The starting design was an antibody Fv modelled against a head-tail adaptor protein, or possibly one domain of it. All structures and effects on binding described here were computed estimates, not measurements.

Target: MNPGKLDKRLTFQIKDDDARGPDGDPIEGYKDSFTVWGSFTFLKGRKYFEAAAANSEIQGETEIRYRADVNADMKIKYKNVIYDIISAVPTEKHTLSIMWKRGGMNG

Starting design: VH: EVQLQQSGPELVKPGASVKISCKASGYTFTKGVMNWVKQSHGKSLEWIGDIDPDLLLISYNQKFKARATLTVDKSSSTAYMELRSLTSEDSAVYYCVKELFDFDKDELSDVWGTGTTVTVSS VL: DIVMTQSPASLAVSLGQRATISCRASKSLNGYGNNNLHWYQQKPGQPPKLLIYLASKLHSGVPVRFSGSGSGTDFTLNIHPVEEEDVATYYCQHMTSSTVTFGSGTKLEIK

Backbone model:
Amino acid sequence: MNPGKLDKRLTFQIKDDDARGPDGDPIEGYKDSFTVWGSFTFLKGRKYFEAAAANSEIQGETEIRYRADVNADMKIKYKNVIYDIISAVPTEKHTLSIMWKRGGMNG
Amino acid sequence: EVQLQQSGPELVKPGASVKISCKASGYTFTKGVMNWVKQSHGKSLEWIGDIDPDLLLISYNQKFKARATLTVDKSSSTAYMELRSLTSEDSAVYYCVKELFDFDKDELSDVWGTGTTVTVSS
Amino acid sequence: DIVMTQSPASLAVSLGQRATISCRASKSLNGYGNNNLHWYQQKPGQPPKLLIYLASKLHSGVPVRFSGSGSGTDFTLNIHPVEEEDVATYYCQHMTSSTVTFGSGTKLEIK
Repeated sequence: MNPGKLDKRLTFQIKDDDARGPDGDPIEGYKDSFTVWGSFTFLKGRKYFEAAAANSEIQGETEIRYRADVNADMKIKYKNVIYDIISAVPTEKHTLSIMWKRGGMNG
Repeated sequence: EVQLQQSGPELVKPGASVKISCKASGYTFTKGVMNWVKQSHGKSLEWIGDIDPDLLLISYNQKFKARATLTVDKSSSTAYMELRSLTSEDSAVYYCVKELFDFDKDELSDVWGTGTTVTVSS
Repeated sequence: DIVMTQSPASLAVSLGQRATISCRASKSLNGYGNNNLHWYQQKPGQPPKLLIYLASKLHSGVPVRFSGSGSGTDFTLNIHPVEEEDVATYYCQHMTSSTVTFGSGTKLEIK
């Protein structure tokens, strides 16, 4: 990936250990953590078919400036749509390459 | 060079709608999110929302969500903002704004449109 | 939602002196390596112009007499020395993937 111009504001979400349901019981929930500039691209053509052939759920890729605190337990929010992180791998260009899939549509 | 040329001033009556255009040049239109910002006289800047022209995903400020509609026409590289049910509080200058972050320079840059004055009077 | 509070609402400063403008966020804006707080200058009759991004980074072409600092909830724009061309309104801004919030603005005048 070439990070050149980053045109998307991407919010990363972490698990919210304080999330509670209507009855006050703990539930699984996420909260916004930080927002950074990045690229955000759906896989197309050959890349999409290669991912599908490998039984990969990967639907898209994101590149941001390197940071150590991104992992597969986190999510990406872009324009109120949530994406599940599949992998986050450092690059030679001091960036982080993130593969994701679209999360639950009603989540 | 990136330029955002907006449509001219509008004088409208309460209850009407206005549709403002923002024609982009100097970049690939689908490679940027277009923001819309309102500035009333004597008031701060208010963000209305933004639209991703490639994915057609939109974020709205909740204050405007019921009355605003953001659209794009990719063939003419033009973004539109429509505001309905106008009141005198909607009299303002409206801007389109494009933002980019240059990774190599580690620098945020933005381009503001020319501005469109909307006057709502009875 | 994050509220951005600027102070003072207006300020008059003698030429050559220091102007200090404050912006306070209702929640911490911290992220690793990124404070999503930006400063804009708006001269009368013009659209806003970016001065400072990511709390402290000077935008290209902006004079070094402008500087930004702060983290978390408290941010400051400094102008030293103040010059006649600095008569303007200054805004802080915070942005996320789904929202953009501006401060209320600070009008700078020369006394």

Residues are numbered sequentially along each chain; those labelled HC (heavy chain) or LC (light chain) belong to the binder, and unlabelled ones to the target. HC D50 formed salt bridges with R9 and K79, HC D52 with K8, HC E99 with R9 and HC D106 with R65. HC F101 and HC L108 lay against W37, HC L55 against F40 and F42, and LC S97 hydrogen-bonded to T11. This design was the initial lead.

With F to Y at HC position 103 and S to P at LC position 98, predicted binding fell sharply. HC F103 had nestled among P3, L6, R65 and T95, while LC S98 had only grazed K77 and N80. The mutant could not be placed reliably, leaving the cause unresolved.

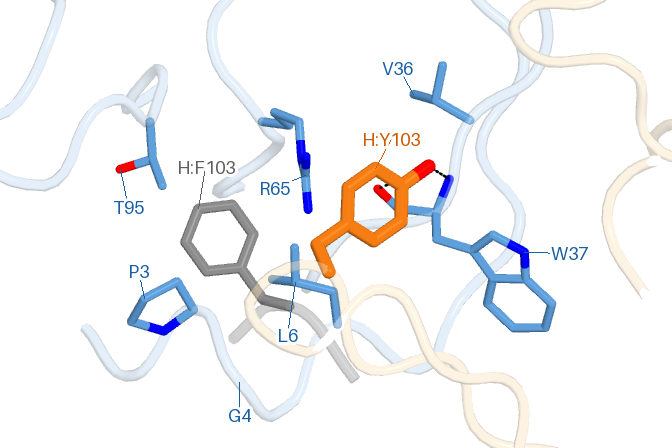
F to Y at HC position 103 near target P3, L6, R65 and T95, with the old side chain gray, the new one orange and target residues blue. Throughout, dashed lines are the polar contacts of just the one model drawn; the discussion ignores those that don't recur across predictions.

The pairing of E to P at HC position 99 and N to V at LC position 34 worsened predicted binding. Proline kept the contact with W37 but could not form the salt bridge to R9, and the valine merely brushed T35 and R67. The pose shifted, and neither replacement could be singled out.

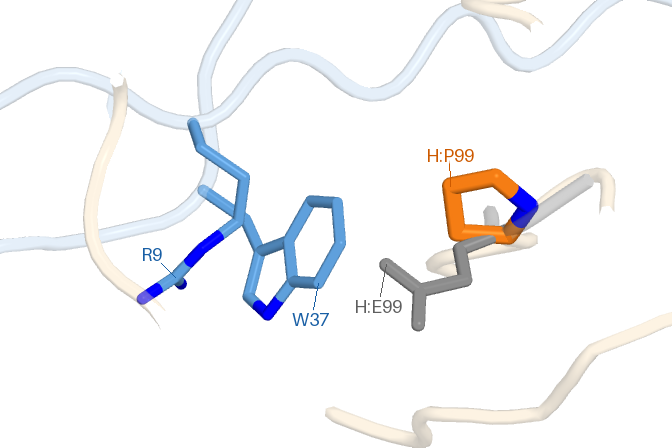
E to P at HC position 99, with target R9 and W37.

When S to G at HC position 59 and T to S at LC position 96 were introduced, the current lead remained the better predicted binder. The mutant docked differently, with both residues just reaching R46, and the hydrogen bond from the LC 96 backbone to R9 disappeared. Why such modest replacements moved the binder was unclear.

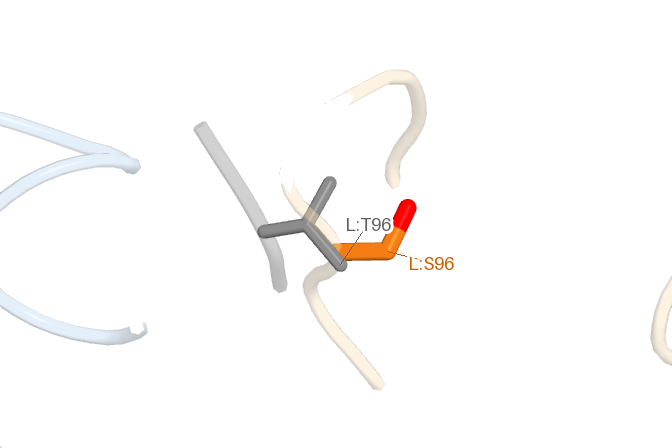
T to S at LC position 96, with the old binder laid onto the new pose and no target residue close enough to draw.

The mutant carrying V to N at HC position 33, F to Y at HC position 103 and G to D at LC position 31 was a stronger predicted binder and became the current lead. HC N33 hydrogen-bonded to K79, which valine's side chain could not do, and LC D31 rested against F34. HC Y103 retained L6 and R65 but lost P3, G4 and T95. Credit could not be divided, but this tyrosine was evidently tolerable, casting suspicion on LC P98 in the first mutant.

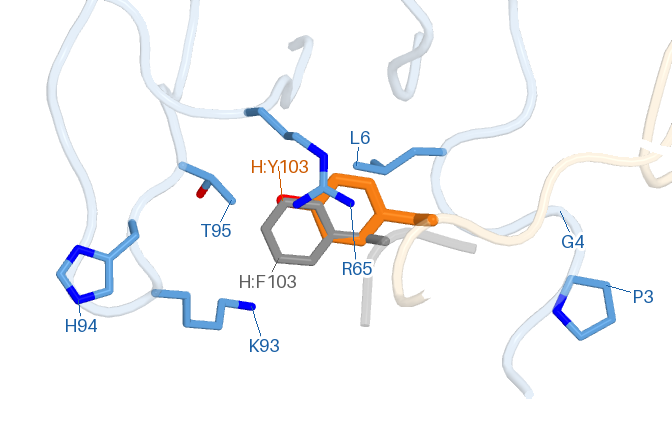
F to Y at HC position 103, with nearby target residues including L6, R65 and T95.

With S to F at HC position 109 and N to L at LC position 34, computed binding dropped steeply. Neither original residue had touched the target consistently, and no dependable pose emerged, so contacts offered no explanation.

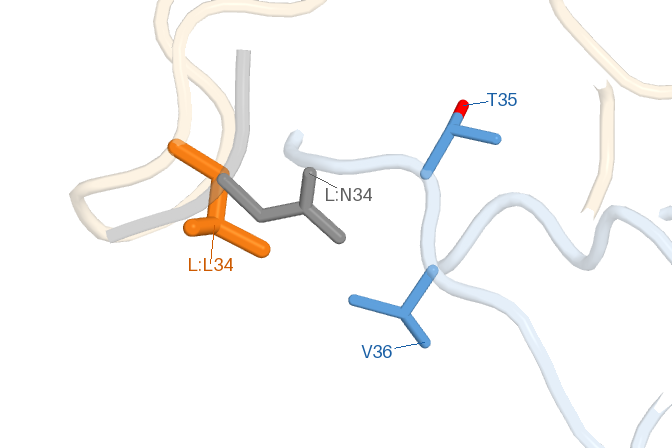
N to L at LC position 34, laid onto the earlier pose beside target T35 and V36.

Together, D to M at HC position 52, D to Q at HC position 104 and T to E at LC position 99 greatly worsened predicted binding. HC D52 had paired with K8 and hydrogen-bonded to Y78; in the shifted pose, methionine met Y48 instead. The other positions lost only marginal contacts, making the missing carboxylate at HC 52 a plausible cause.

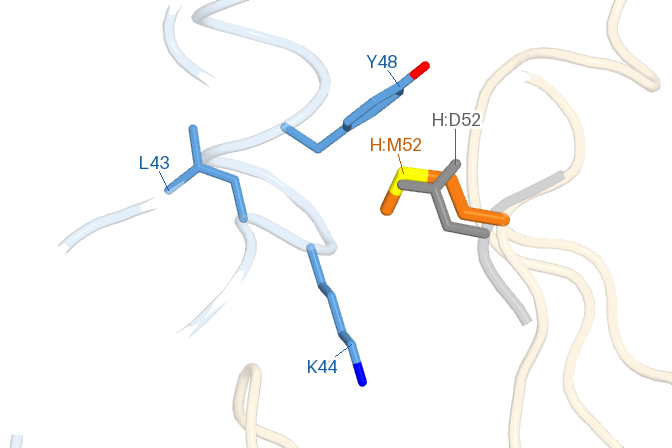
D to M at HC position 52, with the old binder laid onto the new pose near target L43, K44 and Y48.

Once E to F at HC position 99 and Y to R at LC position 32 were made, the current lead was outperformed in predicted binding and gave way to this mutant. LC Y32 had leaned on R67, whereas arginine formed a salt bridge with D69, perhaps outweighing its proximity to the like-charged R67. HC F99 gave up the salt bridge to R9 and only skimmed R9 and W37. Elsewhere, HC N33 switched its hydrogen bond from K79 to Y78.

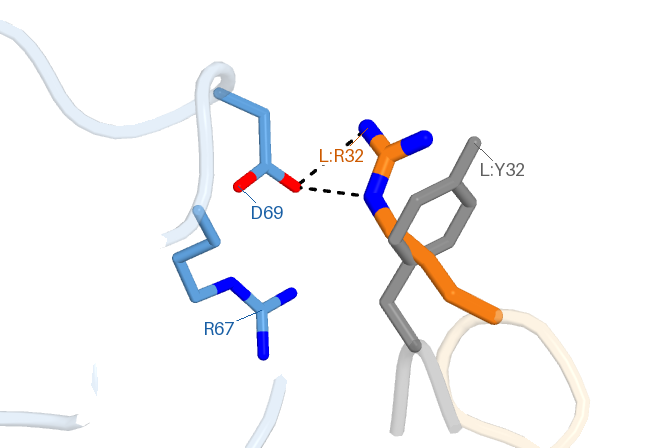
Y to R at LC position 32, with target R67 and D69.

The mutant with K to G at HC position 31, F to E at HC position 99 and F to Y at HC position 101 was about level with the current lead in predicted binding and was not kept. Glutamate restored the bridge to R9, tyrosine kept W37 and added a hydrogen bond to R65, and HC 31 stayed peripheral. Losses, including the hydrogen bond from LC S98 to N80, may have offset these gains.

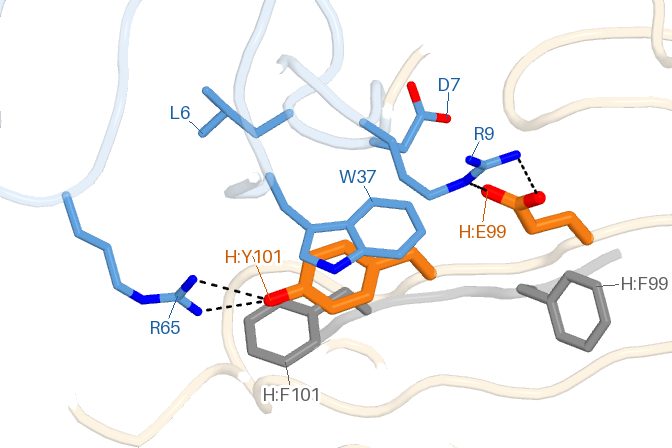
F to Y at HC position 101 and F to E at HC position 99, with target R9, W37 and R65 among those drawn.

With S to F at HC position 109 and N to T at LC position 30, predicted binding stayed roughly level, and the lead was unchanged. The phenylalanine reached M1, while LC 30 remained out of contact. Its tolerance here suggested that LC L34 had caused the earlier setback, although the background differed.

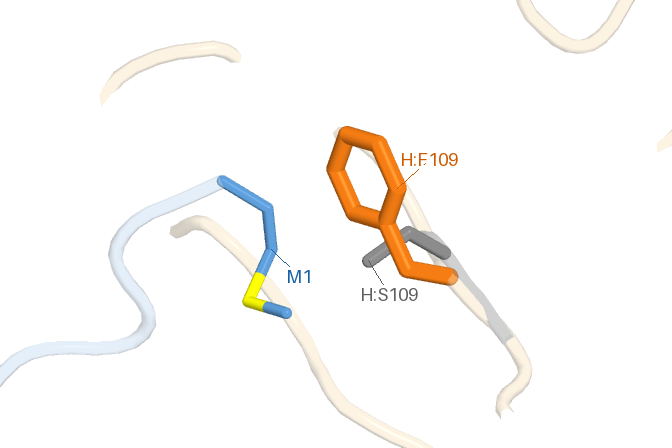
S to F at HC position 109, with target M1.

Combining K to S at HC position 105, D to K at LC position 31 and M to G at LC position 95 markedly weakened predicted binding. Charge reversal at LC 31 removed a salt bridge with R67, glycine removed the side chain that had lain against R9, and HC D50 also lost R9. HC 105 made no lasting contact either way, so the LC replacements were the likelier causes.

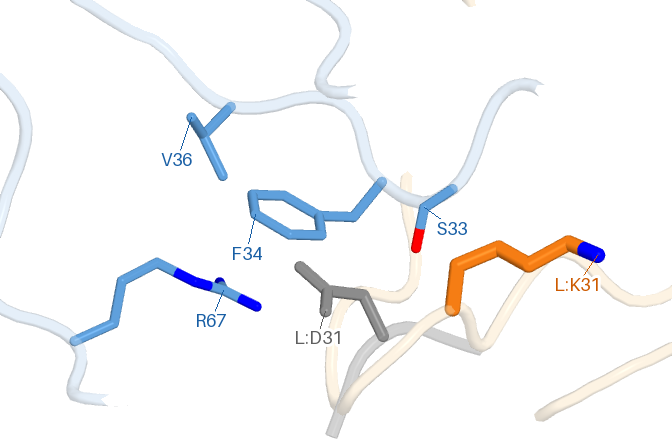
D to K at LC position 31, with target S33, F34, V36 and R67.

After I to G at HC position 58, F to L at HC position 99 and S to R at LC position 98, the current lead was by far the better predicted binder. Arginine still hydrogen-bonded to N80 but lost serine's bond to its backbone, while the HC positions stayed marginal. HC D50 again lost R9 and HC L57 left Y78, suggesting a wider disturbance.

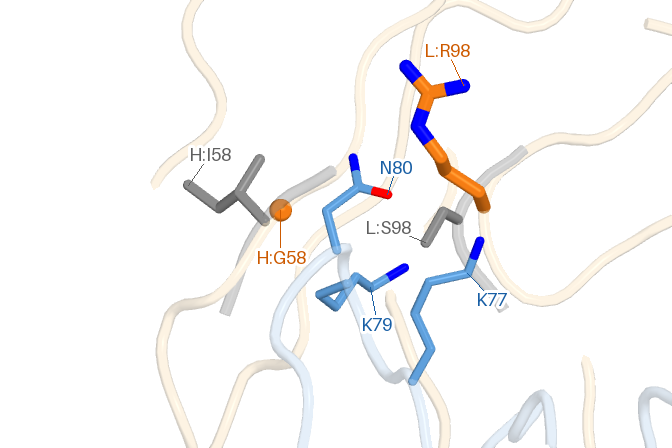
S to R at LC position 98 and I to G at HC position 58, with target K77, K79 and N80.

The mutant bearing I to E at HC position 58 and R to H at LC position 32 was essentially no different in predicted binding and was set aside. Histidine traded the bridge to D69, and the possible repulsion from R67, for a hydrogen bond to R67, apparently an even exchange. Glutamate, like isoleucine, only grazed K79.

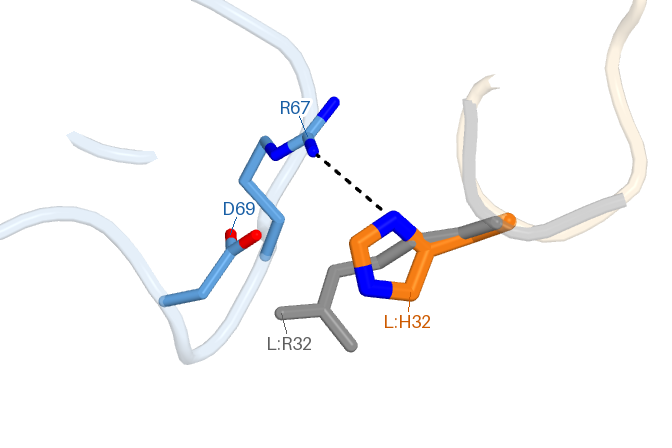
R to H at LC position 32, with target R67 and D69.

With G to L at HC position 32 and D to G at LC position 31, predicted binding fell. Leucine touched D7 but lost the backbone hydrogen bond that glycine had made there. LC G31 gave up the bridge to R67 and most contact with F34. New hydrogen bonds from HC K31 and HC N33 apparently did not compensate.

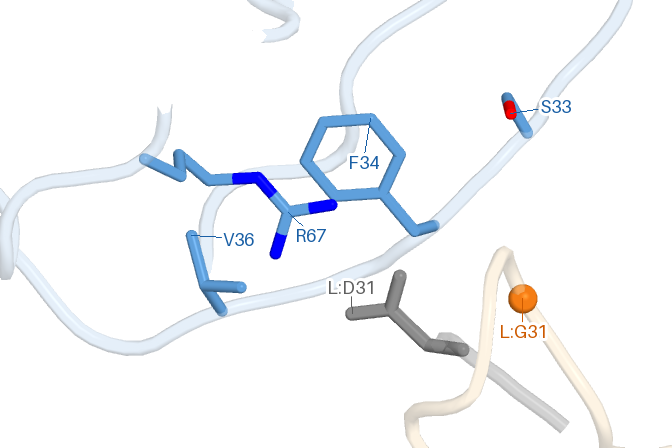
D to G at LC position 31, with target S33, F34, V36 and R67.

The combination of K to T at HC position 31, D to N at HC position 52 and L to W at HC position 100 severely worsened predicted binding, leaving no trustworthy pose. Only HC D52 had made firm contacts, and neutral asparagine could not reproduce its salt bridge to K8, though tryptophan's bulk may also have mattered.

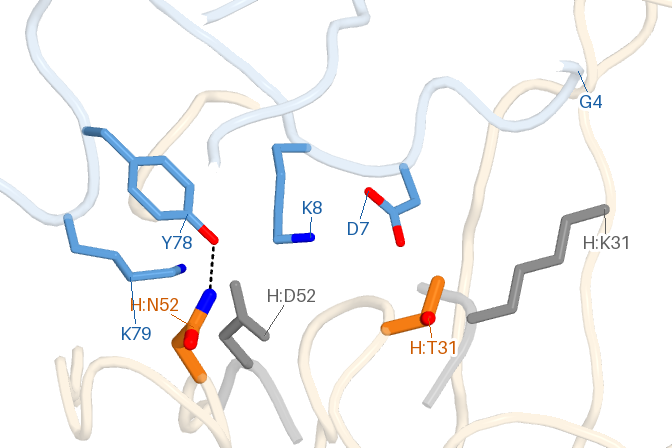
D to N at HC position 52 and K to T at HC position 31, with target D7, K8, Y78 and K79 among those drawn.

When D to L at HC position 52 accompanied F to M at HC position 99, the current lead stayed far ahead in predicted binding. No reliable pose was found. HC F99 had been marginal, so losing the aspartate's bonds to K8 and Y78 was the likelier explanation.

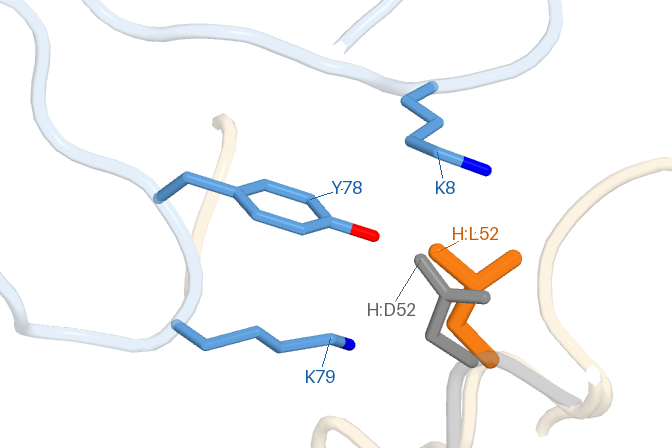
D to L at HC position 52, laid onto the earlier pose beside target K8, Y78 and K79.

The best design overall was the seventh mutant, carrying HC N33, F99 and Y103 with LC D31 and R32. Its predicted binding far exceeded that of the starting design, with moderate confidence in the interface.

Final design: VH: EVQLQQSGPELVKPGASVKISCKASGYTFTKGNMNWVKQSHGKSLEWIGDIDPDLLLISYNQKFKARATLTVDKSSSTAYMELRSLTSEDSAVYYCVKFLFDYDKDELSDVWGTGTTVTVSS VL: DIVMTQSPASLAVSLGQRATISCRASKSLNDRGNNNLHWYQQKPGQPPKLLIYLASKLHSGVPVRFSGSGSGTDFTLNIHPVEEEDVATYYCQHMTSSTVTFGSGTKLEIK

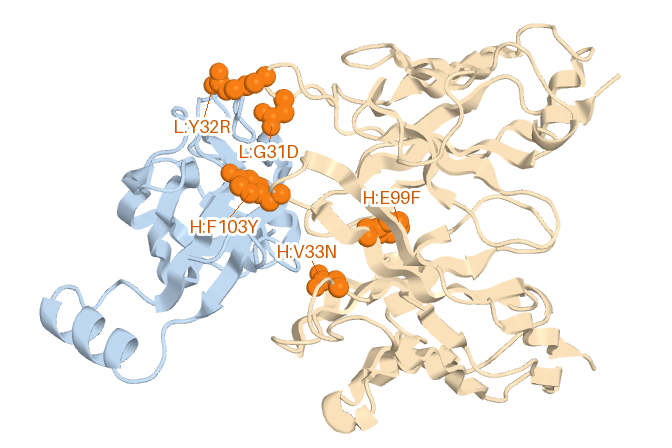
The final complex, with the target pale blue, the binder pale orange and side chains differing from the start as orange spheres.

The predictions favored carboxylates facing this target's basic residues: HC D52 at K8, HC D50 at R9 and K79, HC D106 at R65 and LC D31 at R67. Nonpolar or aromatic side chains covered W37 (HC F101 and L108), F40 and F42 (HC L55), Y78 (HC L57), L6 (HC Y103) and the stem of R9 (LC M95). Small polar residues supplied hydrogen bonds to Y78 (HC N33), T11 (LC S97) and N80 (LC S98). LC 32 accommodated arginine or histidine, and HC 99 phenylalanine or glutamate.

The clearest change to avoid was removing the charge at HC 52, followed by losing the aspartate at LC 31. Replacing LC S98 or placing a hydrophobic residue at LC 34 also consistently accompanied weaker predicted binding. Because every mutant combined replacements, these preferences remained inferences.